Q: What are the target and the starting design?

A: The target is the proteinase inhibitor I36 SMPI, from Streptomycetaceae: MRTTTPATMLTAATLAAATVLLPTAAPAAGAAAVPRGTCGPGELCLWGKPDYRGARQTHELFRVEIQNCVPLPPGTDAQSLVNRLGRPVTTYQSDECEETGEFETYPGDGTWIPQSPHRVRAFKVWER

The starting binder is a 69-residue minibinder: QDKELEKIAKKQKKKFLKYLKKGDKKKAKKAIRKLHKALIENADREEFNEILFKEFQLMNALYRAKFLQ

This is the structural model for those sequences.
Amino acid sequence: MRTTTPATMLTAATLAAATVLLPTAAPAAGAAAVPRGTCGPGELCLWGKPDYRGARQTHELFRVEIQNCVPLPPGTDAQSLVNRLGRPVTTYQSDECEETGEFETYPGDGTWIPQSPHRVRAFKVWER
Amino acid sequence: QDKELEKIAKKQKKKFLKYLKKGDKKKAKKAIRKLHKALIENADREEFNEILFKEFQLMNALYRAKFLQ
């Protein structure tokens, strides 16, 4: 009994549909660039993953205590950031802003950091 | 004024490289912290800020490579 009949034609779902629709989503828009509207003036924006991906948190200049250590929420860190505060920002590996760990300082307006050299657990915003 | 800031940065870079070679982690970090303080005190200068921030980032990268690998 030959049951390997022409049922093979049922694999016909093979071609037409799959190839046409997939490419439209491919631009990986999330990875390519951060639109300026994603982090507005007067804001420090931090993301849990590199390239402005993952959980985002936003800190507004008028809410942060200038020159004081601002820890991120417990159990969170950041690996990319945008500084639009108009003030210098220091990011710290230490959740207590200790300079014995890694820390990095970025100038004010318009700094985009797609990959922090350390996991950020706290920051300071400087008056100057 | 700009010359004074450049002198501070040059001094701390020399100290940093000295202590990096000696493997003195604490004194190498101290040079980084002193450059950082100078950056913060002069952060309103666009051109020097960019140069000094890049120097600071380089010193951090060298420190990381030497002591944190």

All structures and effects described here are computed, and none is measured.

Q: How does the binder sit?

A: Its second and third helices lie against target strands and their neighbouring loops. From helix 2, K29 hydrogen-bonds to the backbone of target G101, R33 forms a salt bridge with target E99, and I32 rests on target F103. H36 hydrogen-bonds to target T90 and T105, while I40 leans on target W126.

From helix 3, F53, F56, Q57 and N60 cover the target stretch from F103 to P107. R64 pairs with target E102, which L68 in the tail also touches. Throughout, residue numbers above 69 belong to the target.

Each trial is compared with the parent sequence, meaning the best design up to that point.

Q: In the first trial, is the interaction likely to be reinforced by R64D/L68K?

A: No, it is likely undermined severely, with no reliable pose predicted. An aspartate replaces the arginine paired with target E102, plausibly turning attraction into repulsion. The leucine beside that glutamate changes too, so the blame cannot be divided.

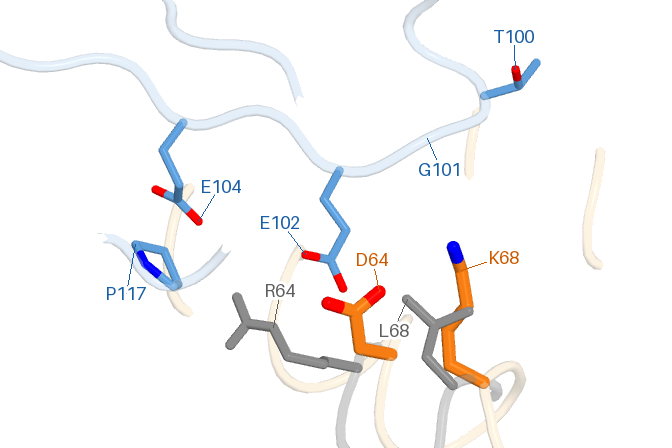
R64D/L68K near target E102, E104 and P117, with old side chains gray, new ones orange and target residues blue. Here and below, any dashes link polar atoms that lie close in one sampled model; only those that persist from model to model count as bonds in the text.

Q: Is the predicted effect of I40E/N60Y enhancing, neutral or detrimental?

A: Strongly detrimental, and the binder cannot be placed with confidence. Glutamate puts a charge where isoleucine meets the ring of target W126. Tyrosine may be too bulky where asparagine hydrogen-bonds to target E104 and the F103 backbone.

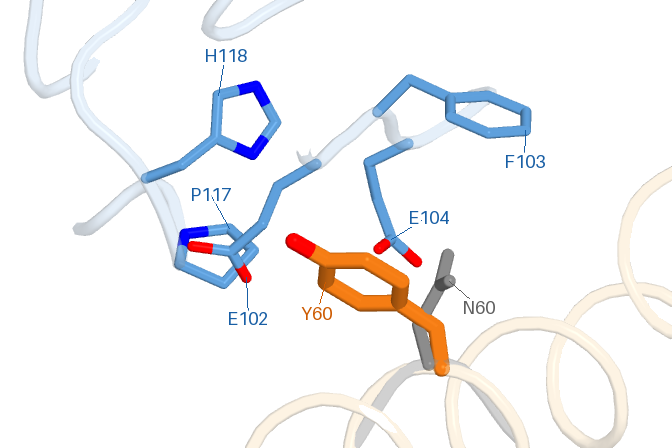
N60Y overlaid on the parent's pose, near target E102, F103 and E104.

Q: Would K29L/I32F be preferred over the parent sequence for engaging the target?

A: No, neither is predicted to bind better. L29 exchanges the hydrogen bond to target G101 for packing against E99 and T100, and F32 still meets target F103. The pose shifts, bringing binder F48 onto target P88 but separating H36 from T90. The gains and losses may cancel.

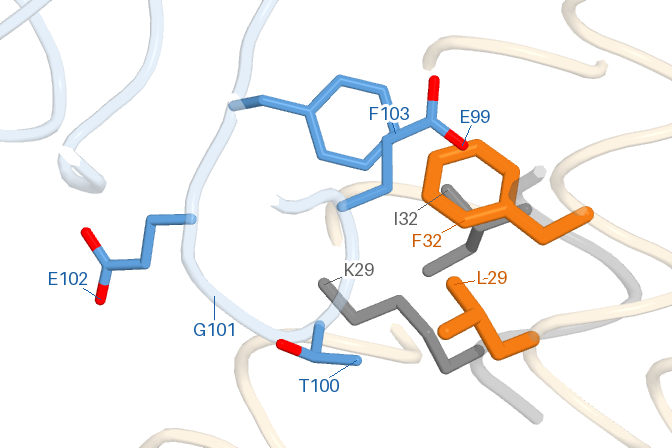
K29L/I32F beside target E99, T100, G101 and F103.

Q: Q57K/L68H: keep or toss?

A: Toss; predicted binding worsens. K57 only grazes target E104 despite its opposite charge, and H68 loses the leucine's contact with E102. A complementary charge probably offers little unless it settles against its partner.

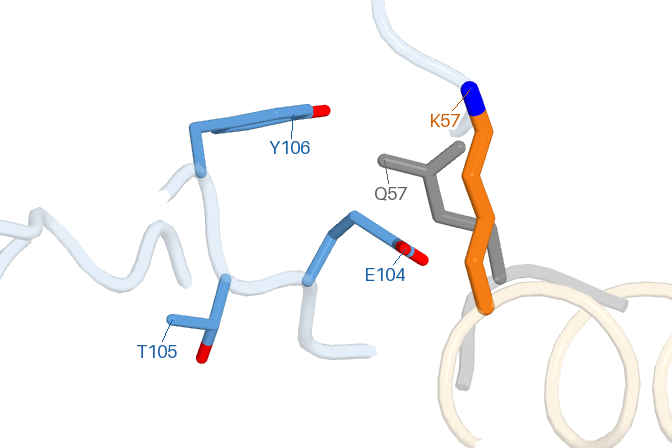
Q57K near target E104, T105 and Y106.

Q: If the parent sequence acquires E47N/F53L, which way would binding move?

A: Upward, most likely, and both edits are carried forward. L53 keeps target T105 and P107 while giving up Y106, and binder A43 and F48 now reach target R128 and P88. A smaller side chain may let the helices seat better. Position 47, in a loop, has no lasting target contact either way, though removing an acid could help near this acidic surface.

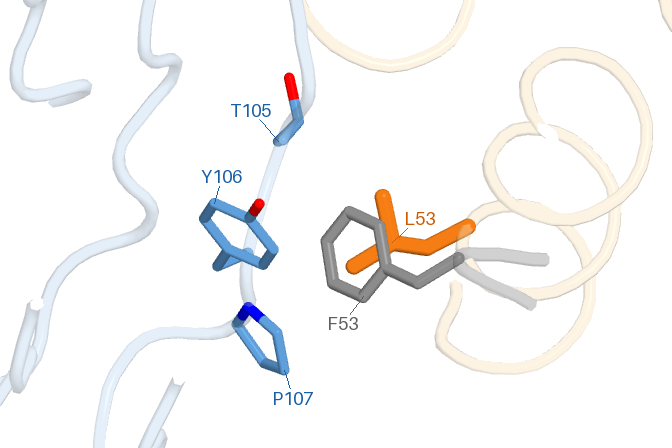
F53L against target T105, Y106 and P107.

Q: Is the interaction likely to be reinforced by I40V/N60Q?

A: Yes, likely reinforced, and this becomes the parent sequence. Valine keeps a nonpolar contact with target W126. Q60 retains the hydrogen bond to the F103 backbone and now rests against E104 instead of bonding to it. Binder K29 adds a bond to the target E99 backbone, while A43 leaves R128. The fit may be finer, but neither edit can be credited alone.

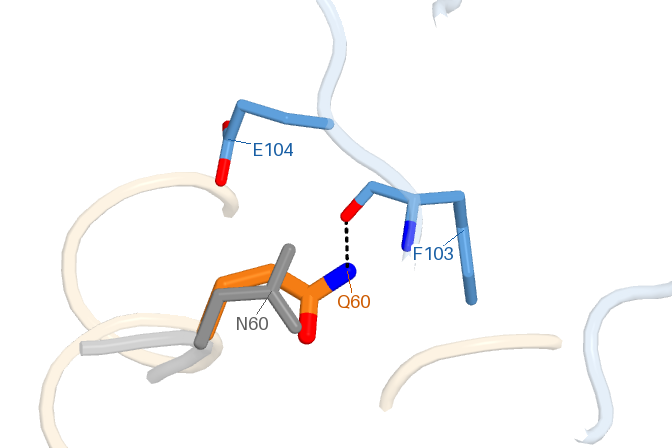
N60Q beside target F103 and E104.

Q: How would you classify the predicted effect of I32T/H36W?

A: Highly detrimental, with no dependable pose. I32 only brushes target F103 in this parent, so the likelier cause is losing H36, which bonds to target T90 and T105. Tryptophan is much larger and lacks histidine's ability to both donate and accept hydrogen bonds through its ring.

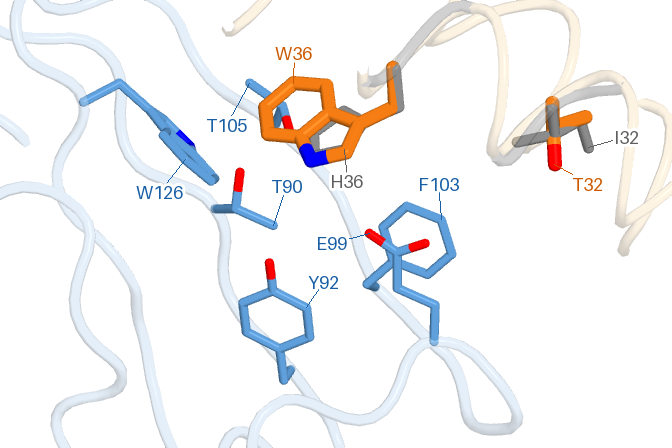
I32T/H36W overlaid on the parent's pose, near target T90, F103, T105 and W126.

Q: Would L39Y/Q57R be preferred over the parent sequence?

A: No, the parent is predicted to bind far better. Q57 bonds to the backbone of target T105 here, whereas R57 finds no stable partner. Position 39 makes no steady target contact before or after. The pose shifts, and binder K29 trades its backbone bonds for a salt bridge with target E98, apparently a poor exchange.

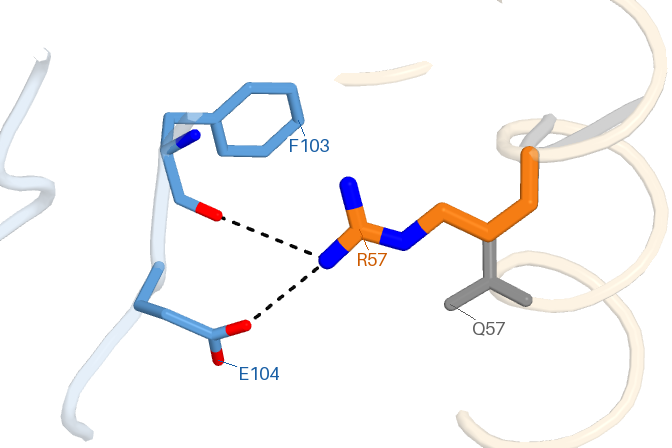
Q57R near target F103 and E104, with the old binder overlaid on the new pose.

Q: Keep or toss R33H/V40A?

A: Toss; predicted binding falls sharply and the pose becomes uncertain. Histidine is shorter than arginine and mostly uncharged, so it is unlikely to sustain the salt bridge with target E99. Alanine also offers target W126 less surface than valine does.

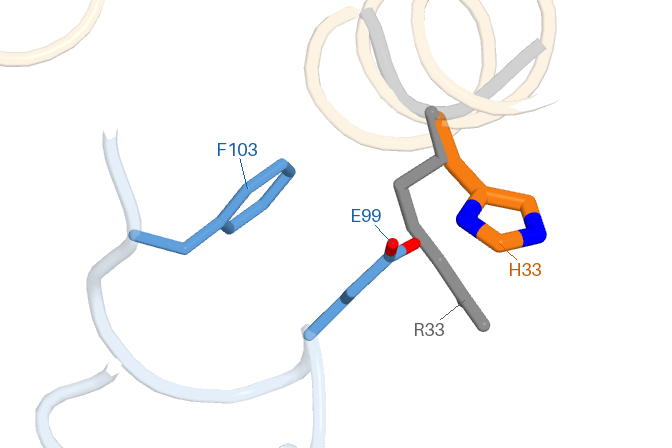
R33H overlaid on the parent's pose, near target E99 and F103.

Q: Which way would binding move with K10E/L58P?

A: Most likely upward, by a large margin, and both edits join the parent sequence. Neither position, in helix 1 and helix 3 respectively, holds a steady target contact, so direct contacts do not explain it. Elsewhere, binder A43 reaches target P88, N49 bonds to D109, and L52 takes over T105 from L53 and F56. Binder E50 also stops crowding the like-charged D109. Proline disrupts helices, so it may reshape helix 3.

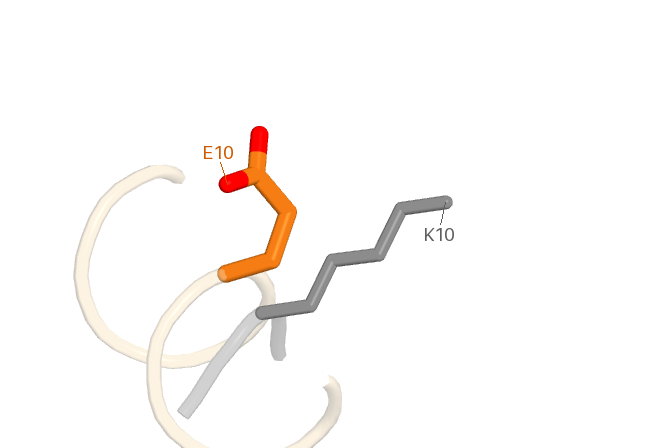
K10E, with no target residue close enough to be drawn.

Q: Is the interaction likely to be reinforced by F56A/R64N?

A: No, it is likely much weakened. In this parent, R64 forms its salt bridge with target E104 and lies against E102 and P117. N64 keeps P117 and hydrogen-bonds to E104, but lacks the charge and the E102 contact. F56 only skims the target, though removing its ring could loosen the binder's own packing. Binder H36 also loses its bonds to target T90 and E99.

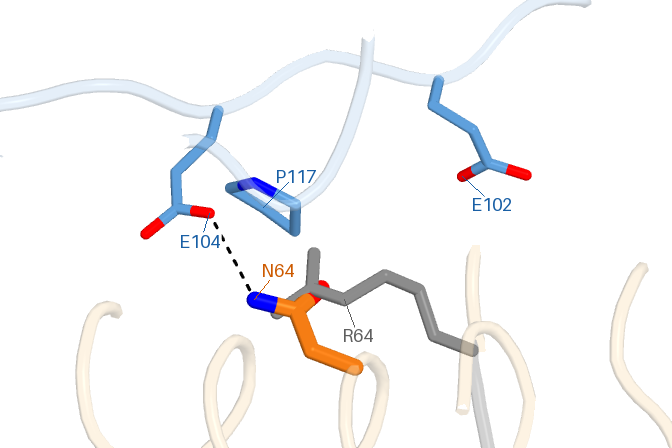
R64N near target E102, E104 and P117.

Q: Is K29A/I32L predicted to be enhancing, neutral or detrimental?

A: Heavily detrimental. Neither new residue holds onto the target, so K29's bonds to the E99 and G101 backbone vanish. The R33 salt bridge and H36's contact with target T90 go too. Since K29L/I32F is tolerated in an earlier parent, the trouble may be leaving this patch empty rather than losing lysine itself.

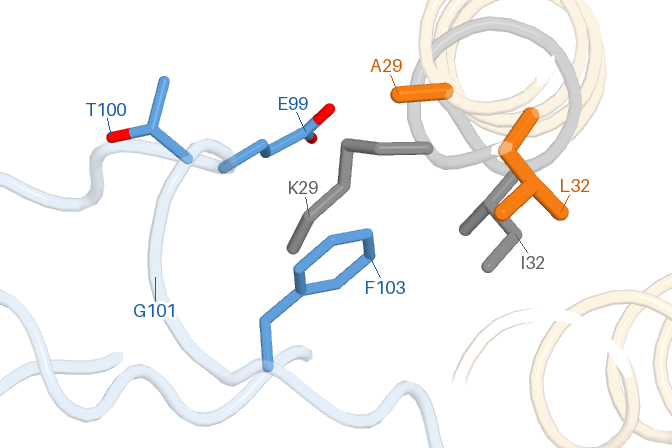
K29A/I32L beside target E99, T100, G101 and F103.

Q: Would E10L/Q60N be preferred over the parent sequence?

A: No, their predicted binding is about equal, and the parent stays. N60 keeps the bond to the target F103 backbone and regains one to E104, so either amide seems to serve. L10 remains off the interface. That glutamate appears dispensable hints that L58P drives the earlier large gain, although it is never tried alone.

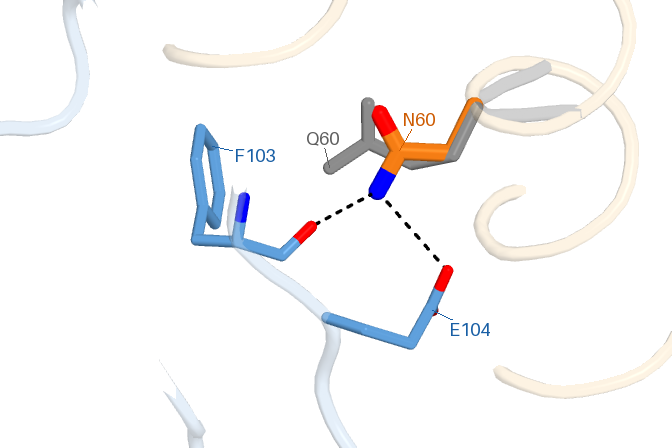
Q60N beside target F103 and E104, with the old binder overlaid on the new pose.

Q: R33M/Q57Y: keep or toss?

A: Toss; binding is expected to worsen. M33 lies against target E99, T100 and F103, and Y57 against T105, Y106 and P107. However, the E99 salt bridge and the T105 backbone bond disappear, as does binder N49's bond to D109. Broader packing apparently does not repay these polar contacts.

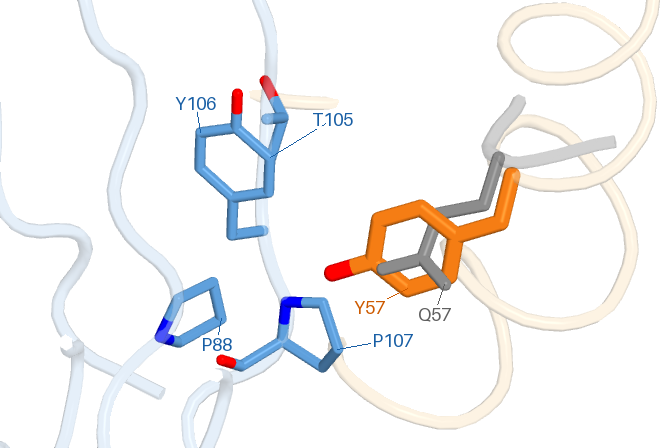
Q57Y near target T105, Y106 and P107, with the old binder overlaid on the new pose.

Q: Where would D44P/L68R take binding?

A: Downward, most likely. P44 loses the aspartate's faint contact with target R128, and neighbouring A43 leaves P88, perhaps because proline stiffens the loop. R68 fails to engage target E102 despite its charge, and binder Q69 rests there instead.

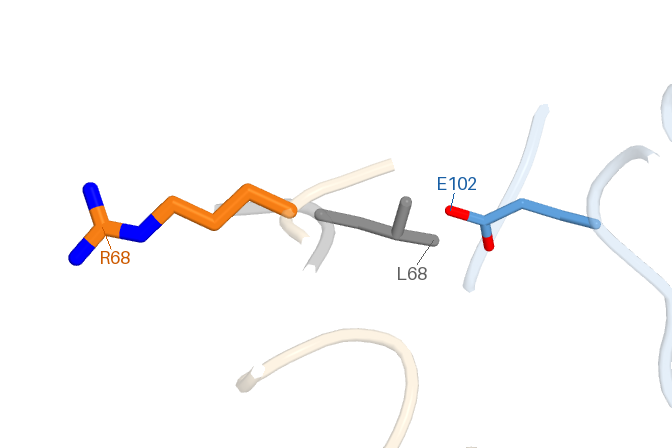
L68R near target E102.

Q: Is the interaction likely to be reinforced by V40A/R64H?

A: No, likely undermined. H64 loses the salt bridge with target E104 and scarcely reaches E102 and P117. A40 still touches target W126, and binder H36, L39 and F48 close in on that ring, perhaps filling the vacated space. Meanwhile the hydrogen bonds to target T90 and D109 are lost.

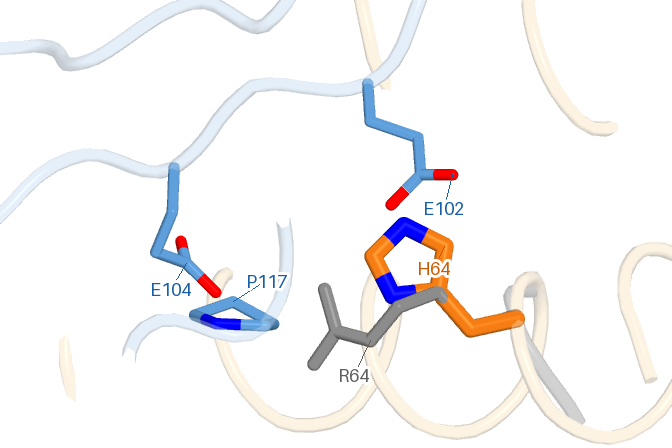
R64H near target E102, E104 and P117.

Q: How does H36Q/F48M classify in the predictions?

A: Severely detrimental, with no trustworthy pose. In the parent, H36 bonds to target T90, E99 and T105 while resting on F103. Glutamine can hydrogen-bond but has no flat ring, which may matter here. Methionine also replaces the ring lying on target P88, so either edit could be responsible.

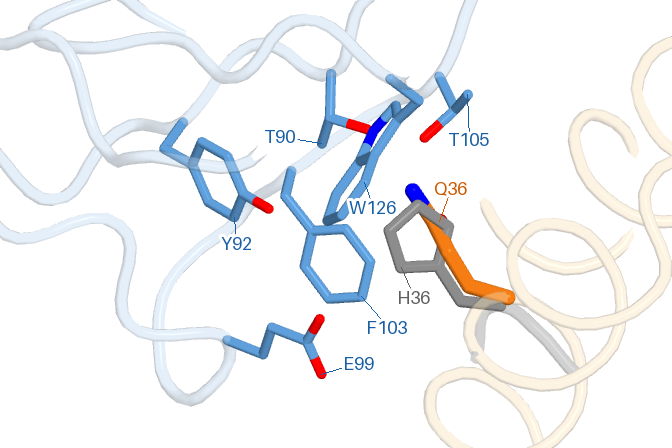
H36Q overlaid on the parent's pose, near target T90, E99, F103 and T105.

Q: Would V40A/Q60H be preferred over the parent sequence?

A: No, the parent is expected to bind much better. H60 keeps the bond to the target F103 backbone but packs against F103 instead of E104. With A40, binder H36 again moves onto target W126 and loses T90. That repeat suggests alanine lets helix 2 settle differently, though the histidine may add to the loss.

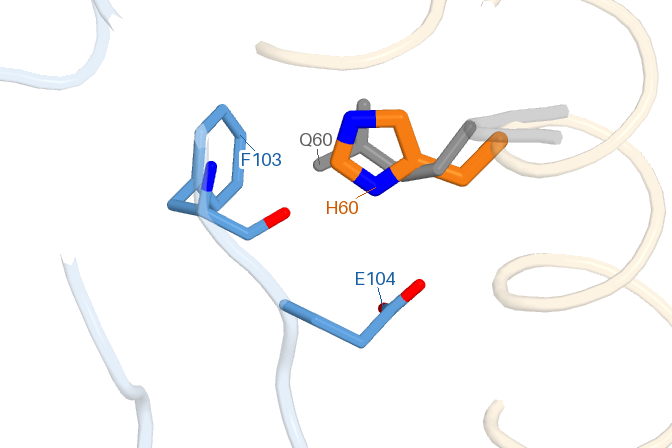
Q60H beside target F103 and E104.

Q: Keep or toss V40T/Q57V?

A: Toss; predicted binding drops steeply, and no convincing pose emerges. Threonine is about valine's size but brings a hydroxyl to the nonpolar contact with target W126. Valine at 57 has no amide to bond to the target T105 backbone. Both are plausible causes.

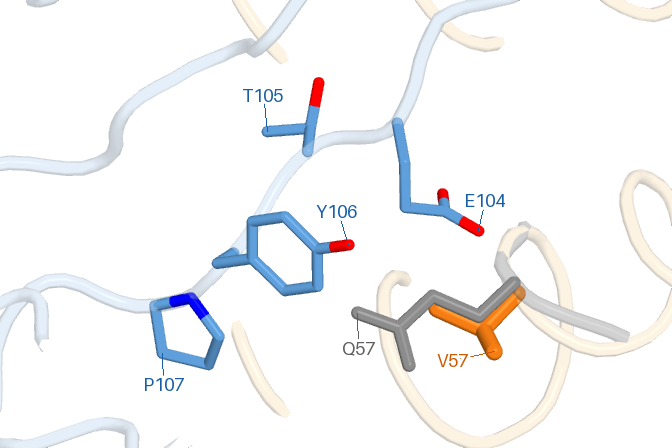
Q57V overlaid on the parent's pose, near target E104, T105, Y106 and P107.

Q: Which design comes out best overall?

A: The one carrying K10E/I40V/E47N/F53L/L58P/N60Q, which has a confidently modelled interface and is predicted to bind far better than the start.

Its sequence is: QDKELEKIAEKQKKKFLKYLKKGDKKKAKKAIRKLHKALVENADRENFNEILLKEFQPMQALYRAKFLQ

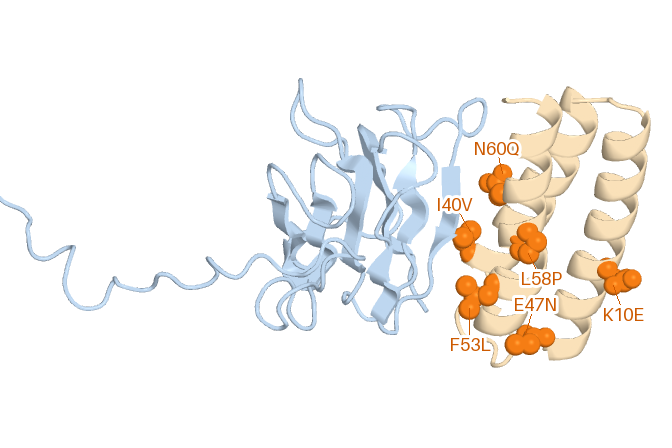
The final complex, with the target pale blue, the binder pale orange and side chains that differ from the start as orange spheres.

Q: What does this target want from a binder?

A: The predictions favor long, positive side chains at its acidic residues, with binder R33 at target E99 and R64 at E102 and E104. They favor histidine at 36, between target T90, T105 and F103, and amides along the exposed backbone: Q57 at T105, and glutamine or asparagine at 60 for F103. Position 29 seems to need enough length to reach the target loop around E99 to G101.

Nonpolar contacts complete the favored interface, with a medium-sized aliphatic residue at 40 on target W126, A43 and F48 on P88, L52 and L53 around P107, and L68 on E102. The contacts from A43 and L52, along with N49's bond to target D109, appear in their final form with K10E/L58P, so positions off the interface deserve attention too.

The predictions disfavor alanine or polar residues at 40, rings at 60, and replacing R33, H36, Q57 or R64. Adding positive charge at 57 or 68 also fares poorly, even beside target glutamates. Because every trial pairs edits, these preferences are inferences, firmest where different substitutions at one position agree.